Q: What chemical problem does this site pose?

A: The target, a lipocalin-like domain-containing protein from Hymenobacter, mixes greasy and charged side chains on its strands, beside a glycine-rich loop bearing a tryptophan. A binder must cover the nonpolar surface while satisfying the polar groups around it. All structures here are computed, and the binding outcomes are predictions drawn from them, not measurements.

Q: The target sequence is: MKVLSYASLVLAATLFSACAKQDVAPEQASVVGSWQWQSSFCGWGGASSPATTGTSRQLLIGADGQAKMLENGVLRYTTPYVLSRHTSRLKNQEADFITFTAQQREYMVELNLQTRTLSLADDAYDGCSETYASANL

The starting nanobody, numbered sequentially, is: QVQLQESGGGLVQAGGSLRLSCAASGSTSGIDGYGWYRQAPGKEREFVAAIEGDGSTNYADSVKGRFTISRDNAKNTVYLQMNSLKPEDTAVYYCAVKKYEFLYRLYWGQGTQVTVSS

In silico complex, binder last:
Amino acid sequence: MKVLSYASLVLAATLFSACAKQDVAPEQASVVGSWQWQSSFCGWGGASSPATTGTSRQLLIGADGQAKMLENGVLRYTTPYVLSRHTSRLKNQEADFITFTAQQREYMVELNLQTRTLSLADDAYDGCSETYASANL
Amino acid sequence: QVQLQESGGGLVQAGGSLRLSCAASGSTSGIDGYGWYRQAPGKEREFVAAIEGDGSTNYADSVKGRFTISRDNAKNTVYLQMNSLKPEDTAVYYCAVKKYEFLYRLYWGQGTQVTVSS
Repeated sequence: MKVLSYASLVLAATLFSACAKQDVAPEQASVVGSWQWQSSFCGWGGASSPATTGTSRQLLIGADGQAKMLENGVLRYTTPYVLSRHTSRLKNQEADFITFTAQQREYMVELNLQTRTLSLADDAYDGCSETYASANL
Repeated sequence: QVQLQESGGGLVQAGGSLRLSCAASGSTSGIDGYGWYRQAPGKEREFVAAIEGDGSTNYADSVKGRFTISRDNAKNTVYLQMNSLKPEDTAVYYCAVKKYEFLYRLYWGQGTQVTVSS
């Protein structure tokens, strides 16, 4: 019996398992959720934040594979996203990445379960990094 | 898609002055600040000065009191006035723009050479 196939989830696993689910590991907290923008830092002195810009931003990462950015409650961007894991050039070790495909941009993504924060950073010297806090739950 | 063009570099004697300009063109919406960096031969690129969207400024300690950053928002242009130049100010100077799109991103100019002779 051929297990895979994509179509088969695993049961016929065969037949199916095409698409692996690549579950975000259950205990590794999914990046899916609502994330309130806290700050961005791009290599010189000051961070940008709601306080410095007068703007609140919320990143919604949906289980449906879509991400959305709201600015002051108004939808400004929508993009599909893809998760991956590969070697980071900055860290020289494996790291998790999120790619926002409409923007054709990939970021290292880190989730801190104790602080309930999400970090997105360029995998590059002199890049930008952004920090978000869980807005729900 | 934002393009940055630096100008005003050149050769100058120690104690002299230069004024660098950087004009932003193309997709300029979302610009939230300008910065100047420099890179001397054999060294890492280092921060020099920045001016934020609210007009606040920040300077590296090595240039405070000698360099002044300013901007002309109508022209999408940032300036670096460099006074009391020293040989150790010799470097390629890069303009940078902090721009908000989906996420924040830096864009860089091609650089302009500044050479300060003793």

True or false: K98A+Y100F+Y104F, all in CDR3, changes binding very little.

A: False; predicted binding deteriorates sharply. A98 loses the lysine's packing on target C42 and hydrogen bond to S48. Binder F100 still touches target R57 but cannot hydrogen-bond through its side chain, while F104 keeps its backbone bond to target E130. The lost polar contacts may matter, though no substitution is isolated.

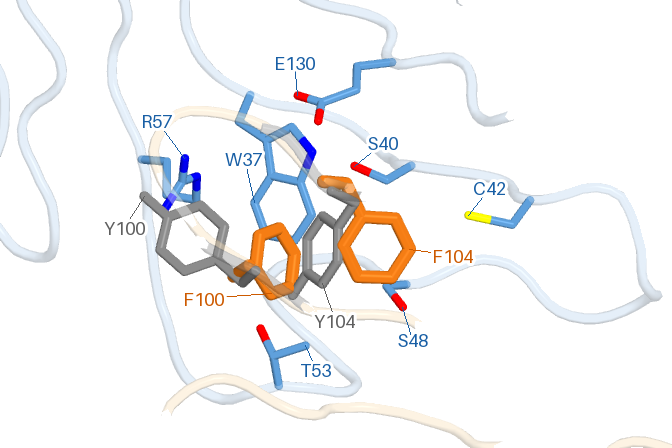
Y104F and Y100F near target S40, C42, R57 and E130, with old side chains gray, new ones orange and target residues blue. Throughout, dashed lines are the polar contacts of just the one model drawn; only those that persist from model to model count as bonds in the text.

Q: Would you expect T28I+Y34M+K98R to help the binder engage the target?

A: Yes, it should help, and this mutant becomes the best design so far. In CDR1, position 28 makes no lasting contact and position 34 only grazes target W44, before and after. R98 trades the lysine's bond to target S48 for bonds to the backbone of C42 and W44. Arginine's several donors suit exposed carbonyls, a plausible explanation, although the three substitutions share the credit.

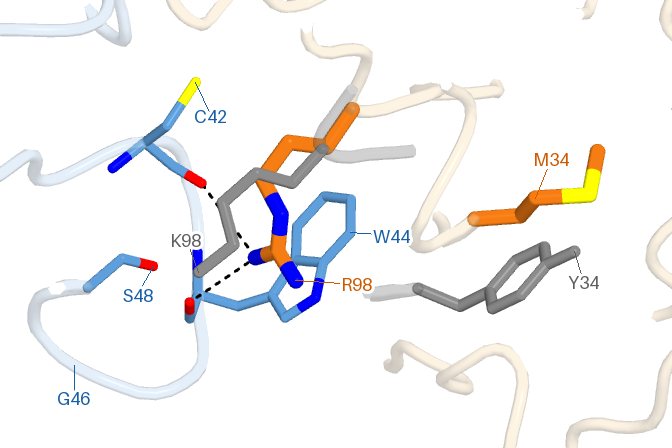
K98R and Y34M beside target C42, W44, G46 and S48.

Q: Is A50P+A96V+L103Q likely to be harmful to binding?

A: Yes, likely harmful. P50 in CDR2 still rests against target W44, and V96 in CDR3 now does too. Q103 adds hydrogen bonds to target Y107 and E130, which the leucine only packed against, but binder R98 loses its bond to C42. New contacts need not add up to a gain.

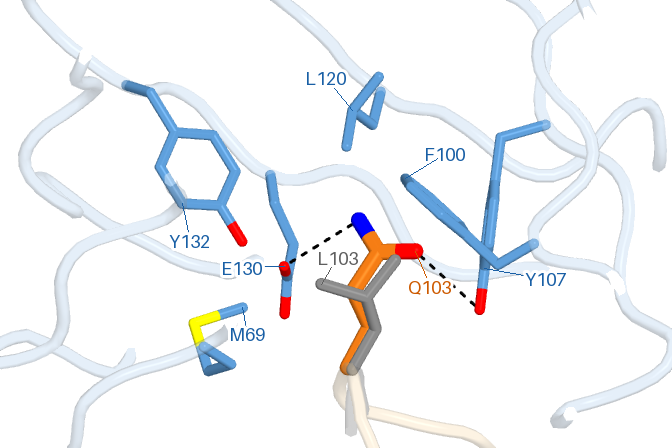
L103Q among target F100, Y107, L120 and E130.

Q: Does R98Y make the association less stable?

A: Yes, much less stable in the model. Tyrosine still lies against target C42 and W44, but its hydrogen bonds go to A47 and S48, and binder E52 loses its bond to W44. This suggests that packing cannot replace arginine's hold on the loop backbone.

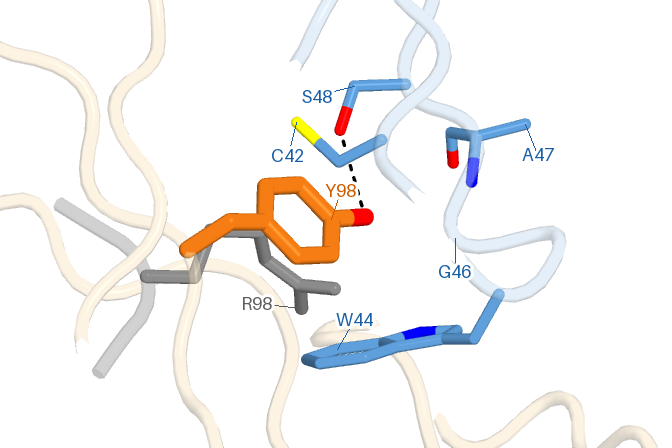
R98Y beside target C42, W44, A47 and S48.

Q: If V97P+Y104K+L106Y were made in CDR3, would binding suffer?

A: Yes, predicted binding would suffer badly, with no reliable placement on the target. Y104 had covered target S40 and C42, and L106 had touched C42, W44 and C128. Added charge and bulk may fit poorly there, or proline may distort the base of CDR3.

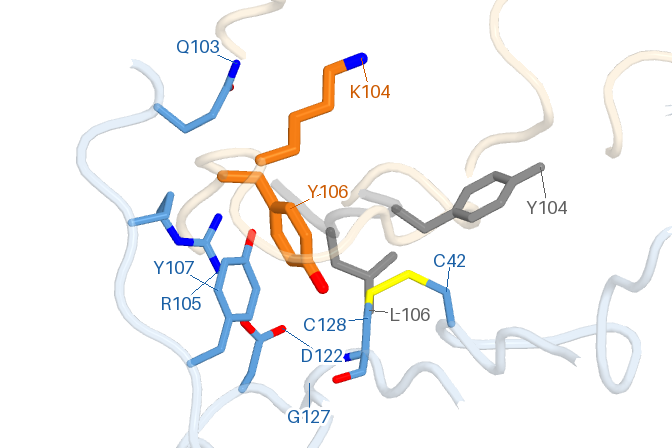
Y104K and L106Y laid onto the earlier design's pose, near target C42, R105 and C128.

Q: Would Y100F+F102E+R105S bind better or worse than the best design so far?

A: Far worse, by prediction, and its position is uncertain. Binder F102 had nestled among target L59, M69, Y77, T79, F100 and Q103, a largely nonpolar pocket where a carboxylate would probably be costly. The mutant also removes the binder's Y100 hydroxyl and R105 charge, so the blame is unresolved.

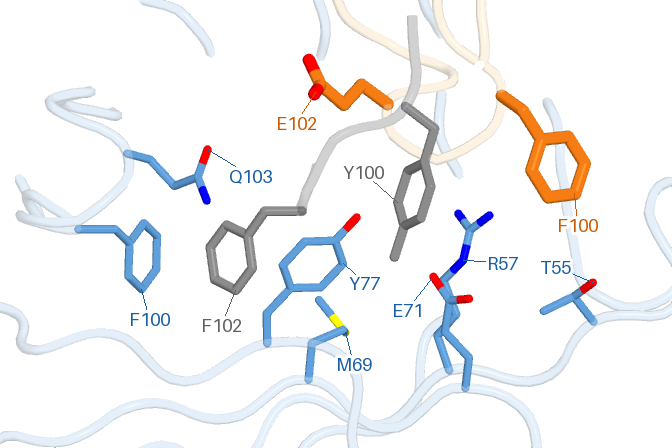
Y100F and F102E laid onto the earlier design's pose, near target R57, M69, Y77 and F100.

Q: True or false: F102D+Y104I+L106M changes binding very little.

A: False; computed binding deteriorates greatly, and no dependable arrangement emerges. Again an acid replaces the ring in the greasy pocket, while both side chains touching target C42 from this end of CDR3 change. Any of these could contribute.

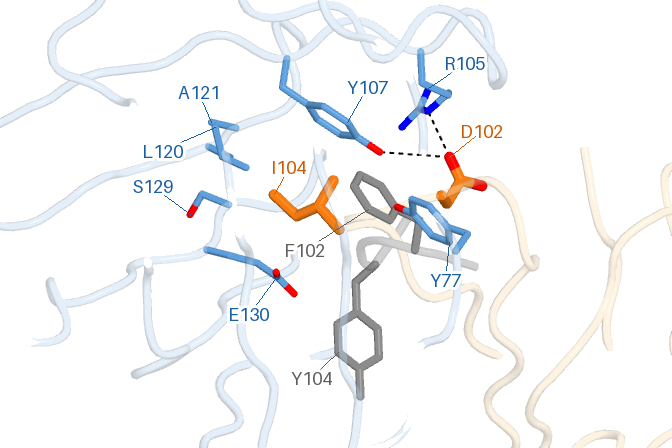
Y104I and F102D with target Y77, R105, Y107 and E130.

Q: Would you expect F102I to help engagement?

A: No, predicted engagement seems unaffected, so F102 stays. Isoleucine loses target L59 and T79 but keeps M69, Y77, F100 and Q103, while binder L103 picks up target F100 and Y132. The pocket apparently accepts a hydrophobic side chain without a ring.

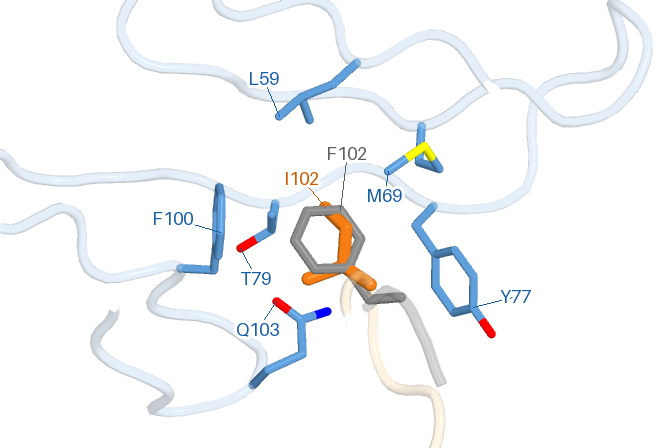
F102I among target L59, M69, Y77, T79, F100 and Q103.

Q: Is E52D, in CDR2, likely to be harmful?

A: No, likely beneficial, and it joins the best design so far. Both acids hydrogen-bond to target W44, so the contacts do not explain the gain. Perhaps the shorter side chain gives up less freedom in making that bond.

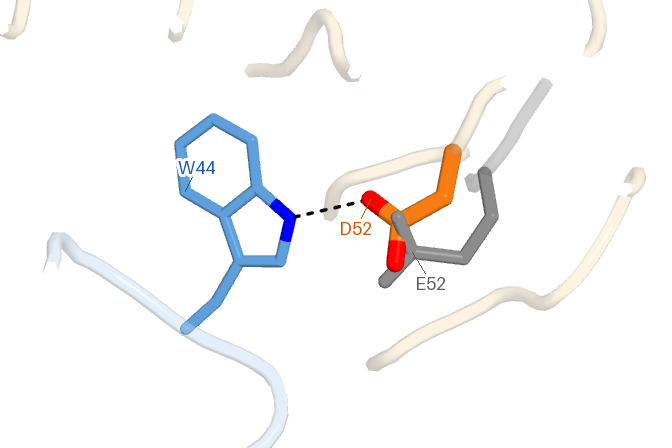
E52D beside target W44.

Q: Does A50P+F102H+R105W make the association less stable?

A: Yes, predicted stability falls steeply, leaving no trustworthy model of the complex. Proline replaces the alanine against target W44, polar histidine replaces the ring in the pocket, and bulky tryptophan replaces the arginine facing target R105. Their effects cannot be separated.

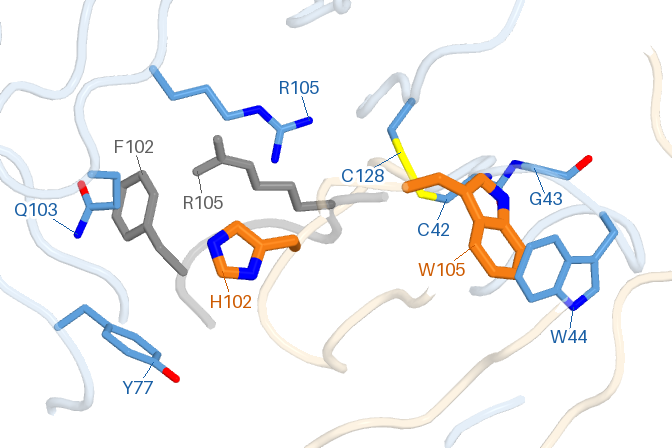
F102H and R105W laid onto the earlier design's pose, near target Y77, Q103 and R105.

Q: If Y100L+L103K+Y104K were made, would binding suffer?

A: Yes, it is expected to suffer severely, and the binder cannot be placed with confidence. Leucine cannot reproduce Y100's hydrogen bond to target R57. Lysines at 103 and 104 might seem to suit target E130, but they replace side chains covering target F100, Y107 and C42, and may be repelled by nearby arginines.

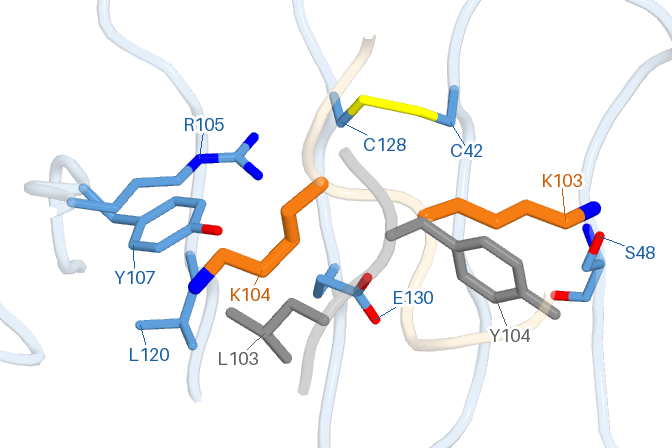
Y104K and L103K laid onto the earlier design's pose, near target C42, R105, Y107 and E130.

Q: Would A50V bind better or worse than the best design so far?

A: Much worse, according to the model. Valine touches target W44 as alanine did, but binder R98 loses its backbone bonds to both C42 and W44. The extra bulk probably nudges the target loop out of position.

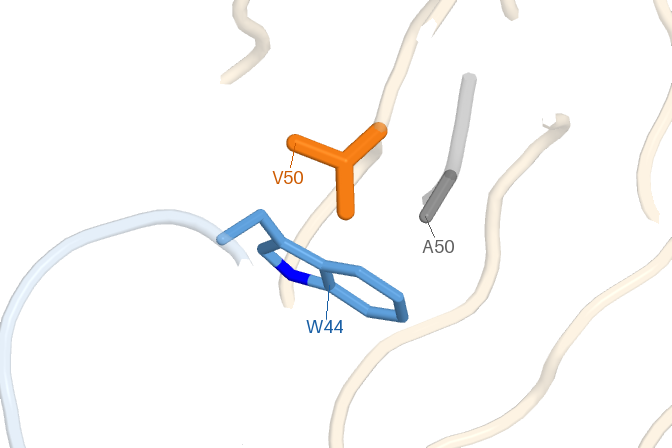
A50V beside target W44.

Q: True or false: R98F changes binding very little.

A: False; predicted binding deteriorates drastically, with no convincing bound position. Phenylalanine's side chain has no donors for the backbone of target C42 and W44. As with tyrosine, a ring seems a poor replacement for arginine here.

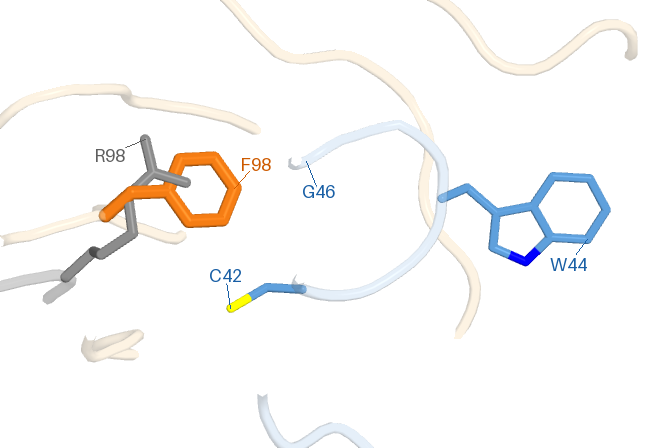
R98F with target C42, W44 and G46.

Q: Would you expect R105D to help engagement?

A: No, modelled engagement is about the same, and the arginine stays. Aspartate turns a like-charge encounter with target R105 into a salt bridge and hydrogen-bonds to Y107. It also comes near the negative target D122, which may offset those gains.

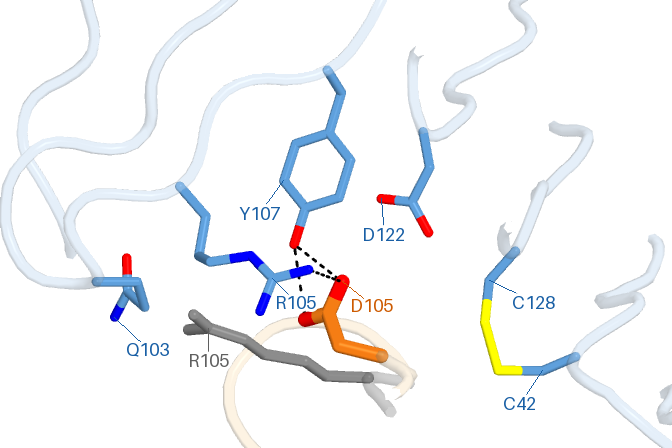
R105D near target R105, Y107 and D122.

Q: Is E101L, in CDR3, likely to be harmful?

A: No, likely neutral, and it is not carried forward. Glutamate only brushes target Y77, whereas leucine packs against it and bonds to it through the backbone. This position seems to contribute little either way.

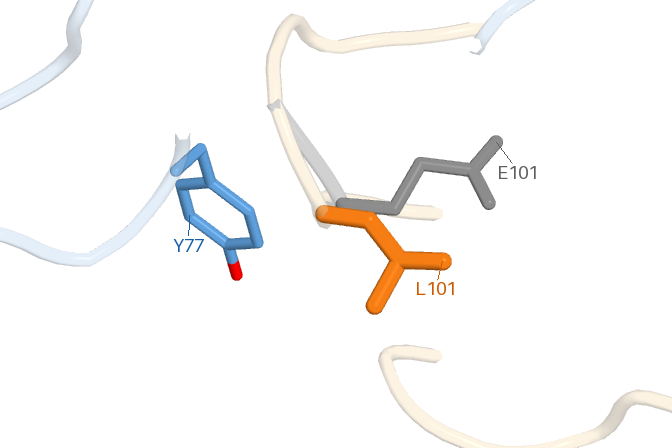
E101L beside target Y77.

Q: Does F102T+L103Y+Y104F make the association less stable?

A: Yes, far less stable in the prediction, which settles on no reliable pose. Threonine is small and polar for the pocket F102 filled, tyrosine adds bulk beside target Y107, and position 104 loses its hydroxyl near target S40. No single cause can be assigned.

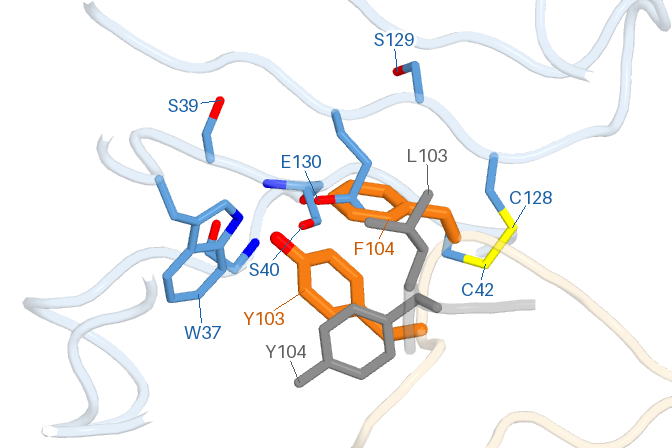
Y104F and L103Y laid onto the earlier design's pose, near target S40, C42 and E130.

Q: Which design comes out best overall?

A: The one carrying T28I+Y34M+E52D+K98R, which is predicted to bind better than the start and has a confidently modelled interface.

Its sequence is: QVQLQESGGGLVQAGGSLRLSCAASGSISGIDGMGWYRQAPGKEREFVAAIDGDGSTNYADSVKGRFTISRDNAKNTVYLQMNSLKPEDTAVYYCAVRKYEFLYRLYWGQGTQVTVSS

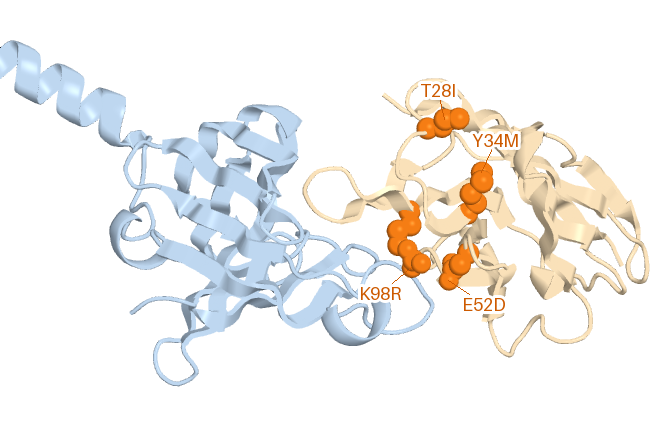
The whole final complex, with the target pale blue, the binder pale orange and side chains that differ from the start as orange spheres.

Q: What does this target want from a binder?

A: The predictions favor a close fit around target W44: binder Y37, F47 and L106 against it, a small alanine at 50, aspartate hydrogen-bonding from 52, and arginine at 98 gripping the loop backbone. On the strands, they favor a hydrophobic side chain at binder 102, either phenylalanine or isoleucine. They also support keeping Y100 against target R57, L103 against target Y107, and Y104 over target S40 and C42, though these only changed in combinations. Framework R45 adds a salt bridge to target D126, and binder positions 101 and 105 appear more tolerant.

Avoid aromatic rings at 98 and extra bulk at 50. Charged or polar side chains at 102 to 104 also look unfavorable, with the caveat that each came alongside other substitutions.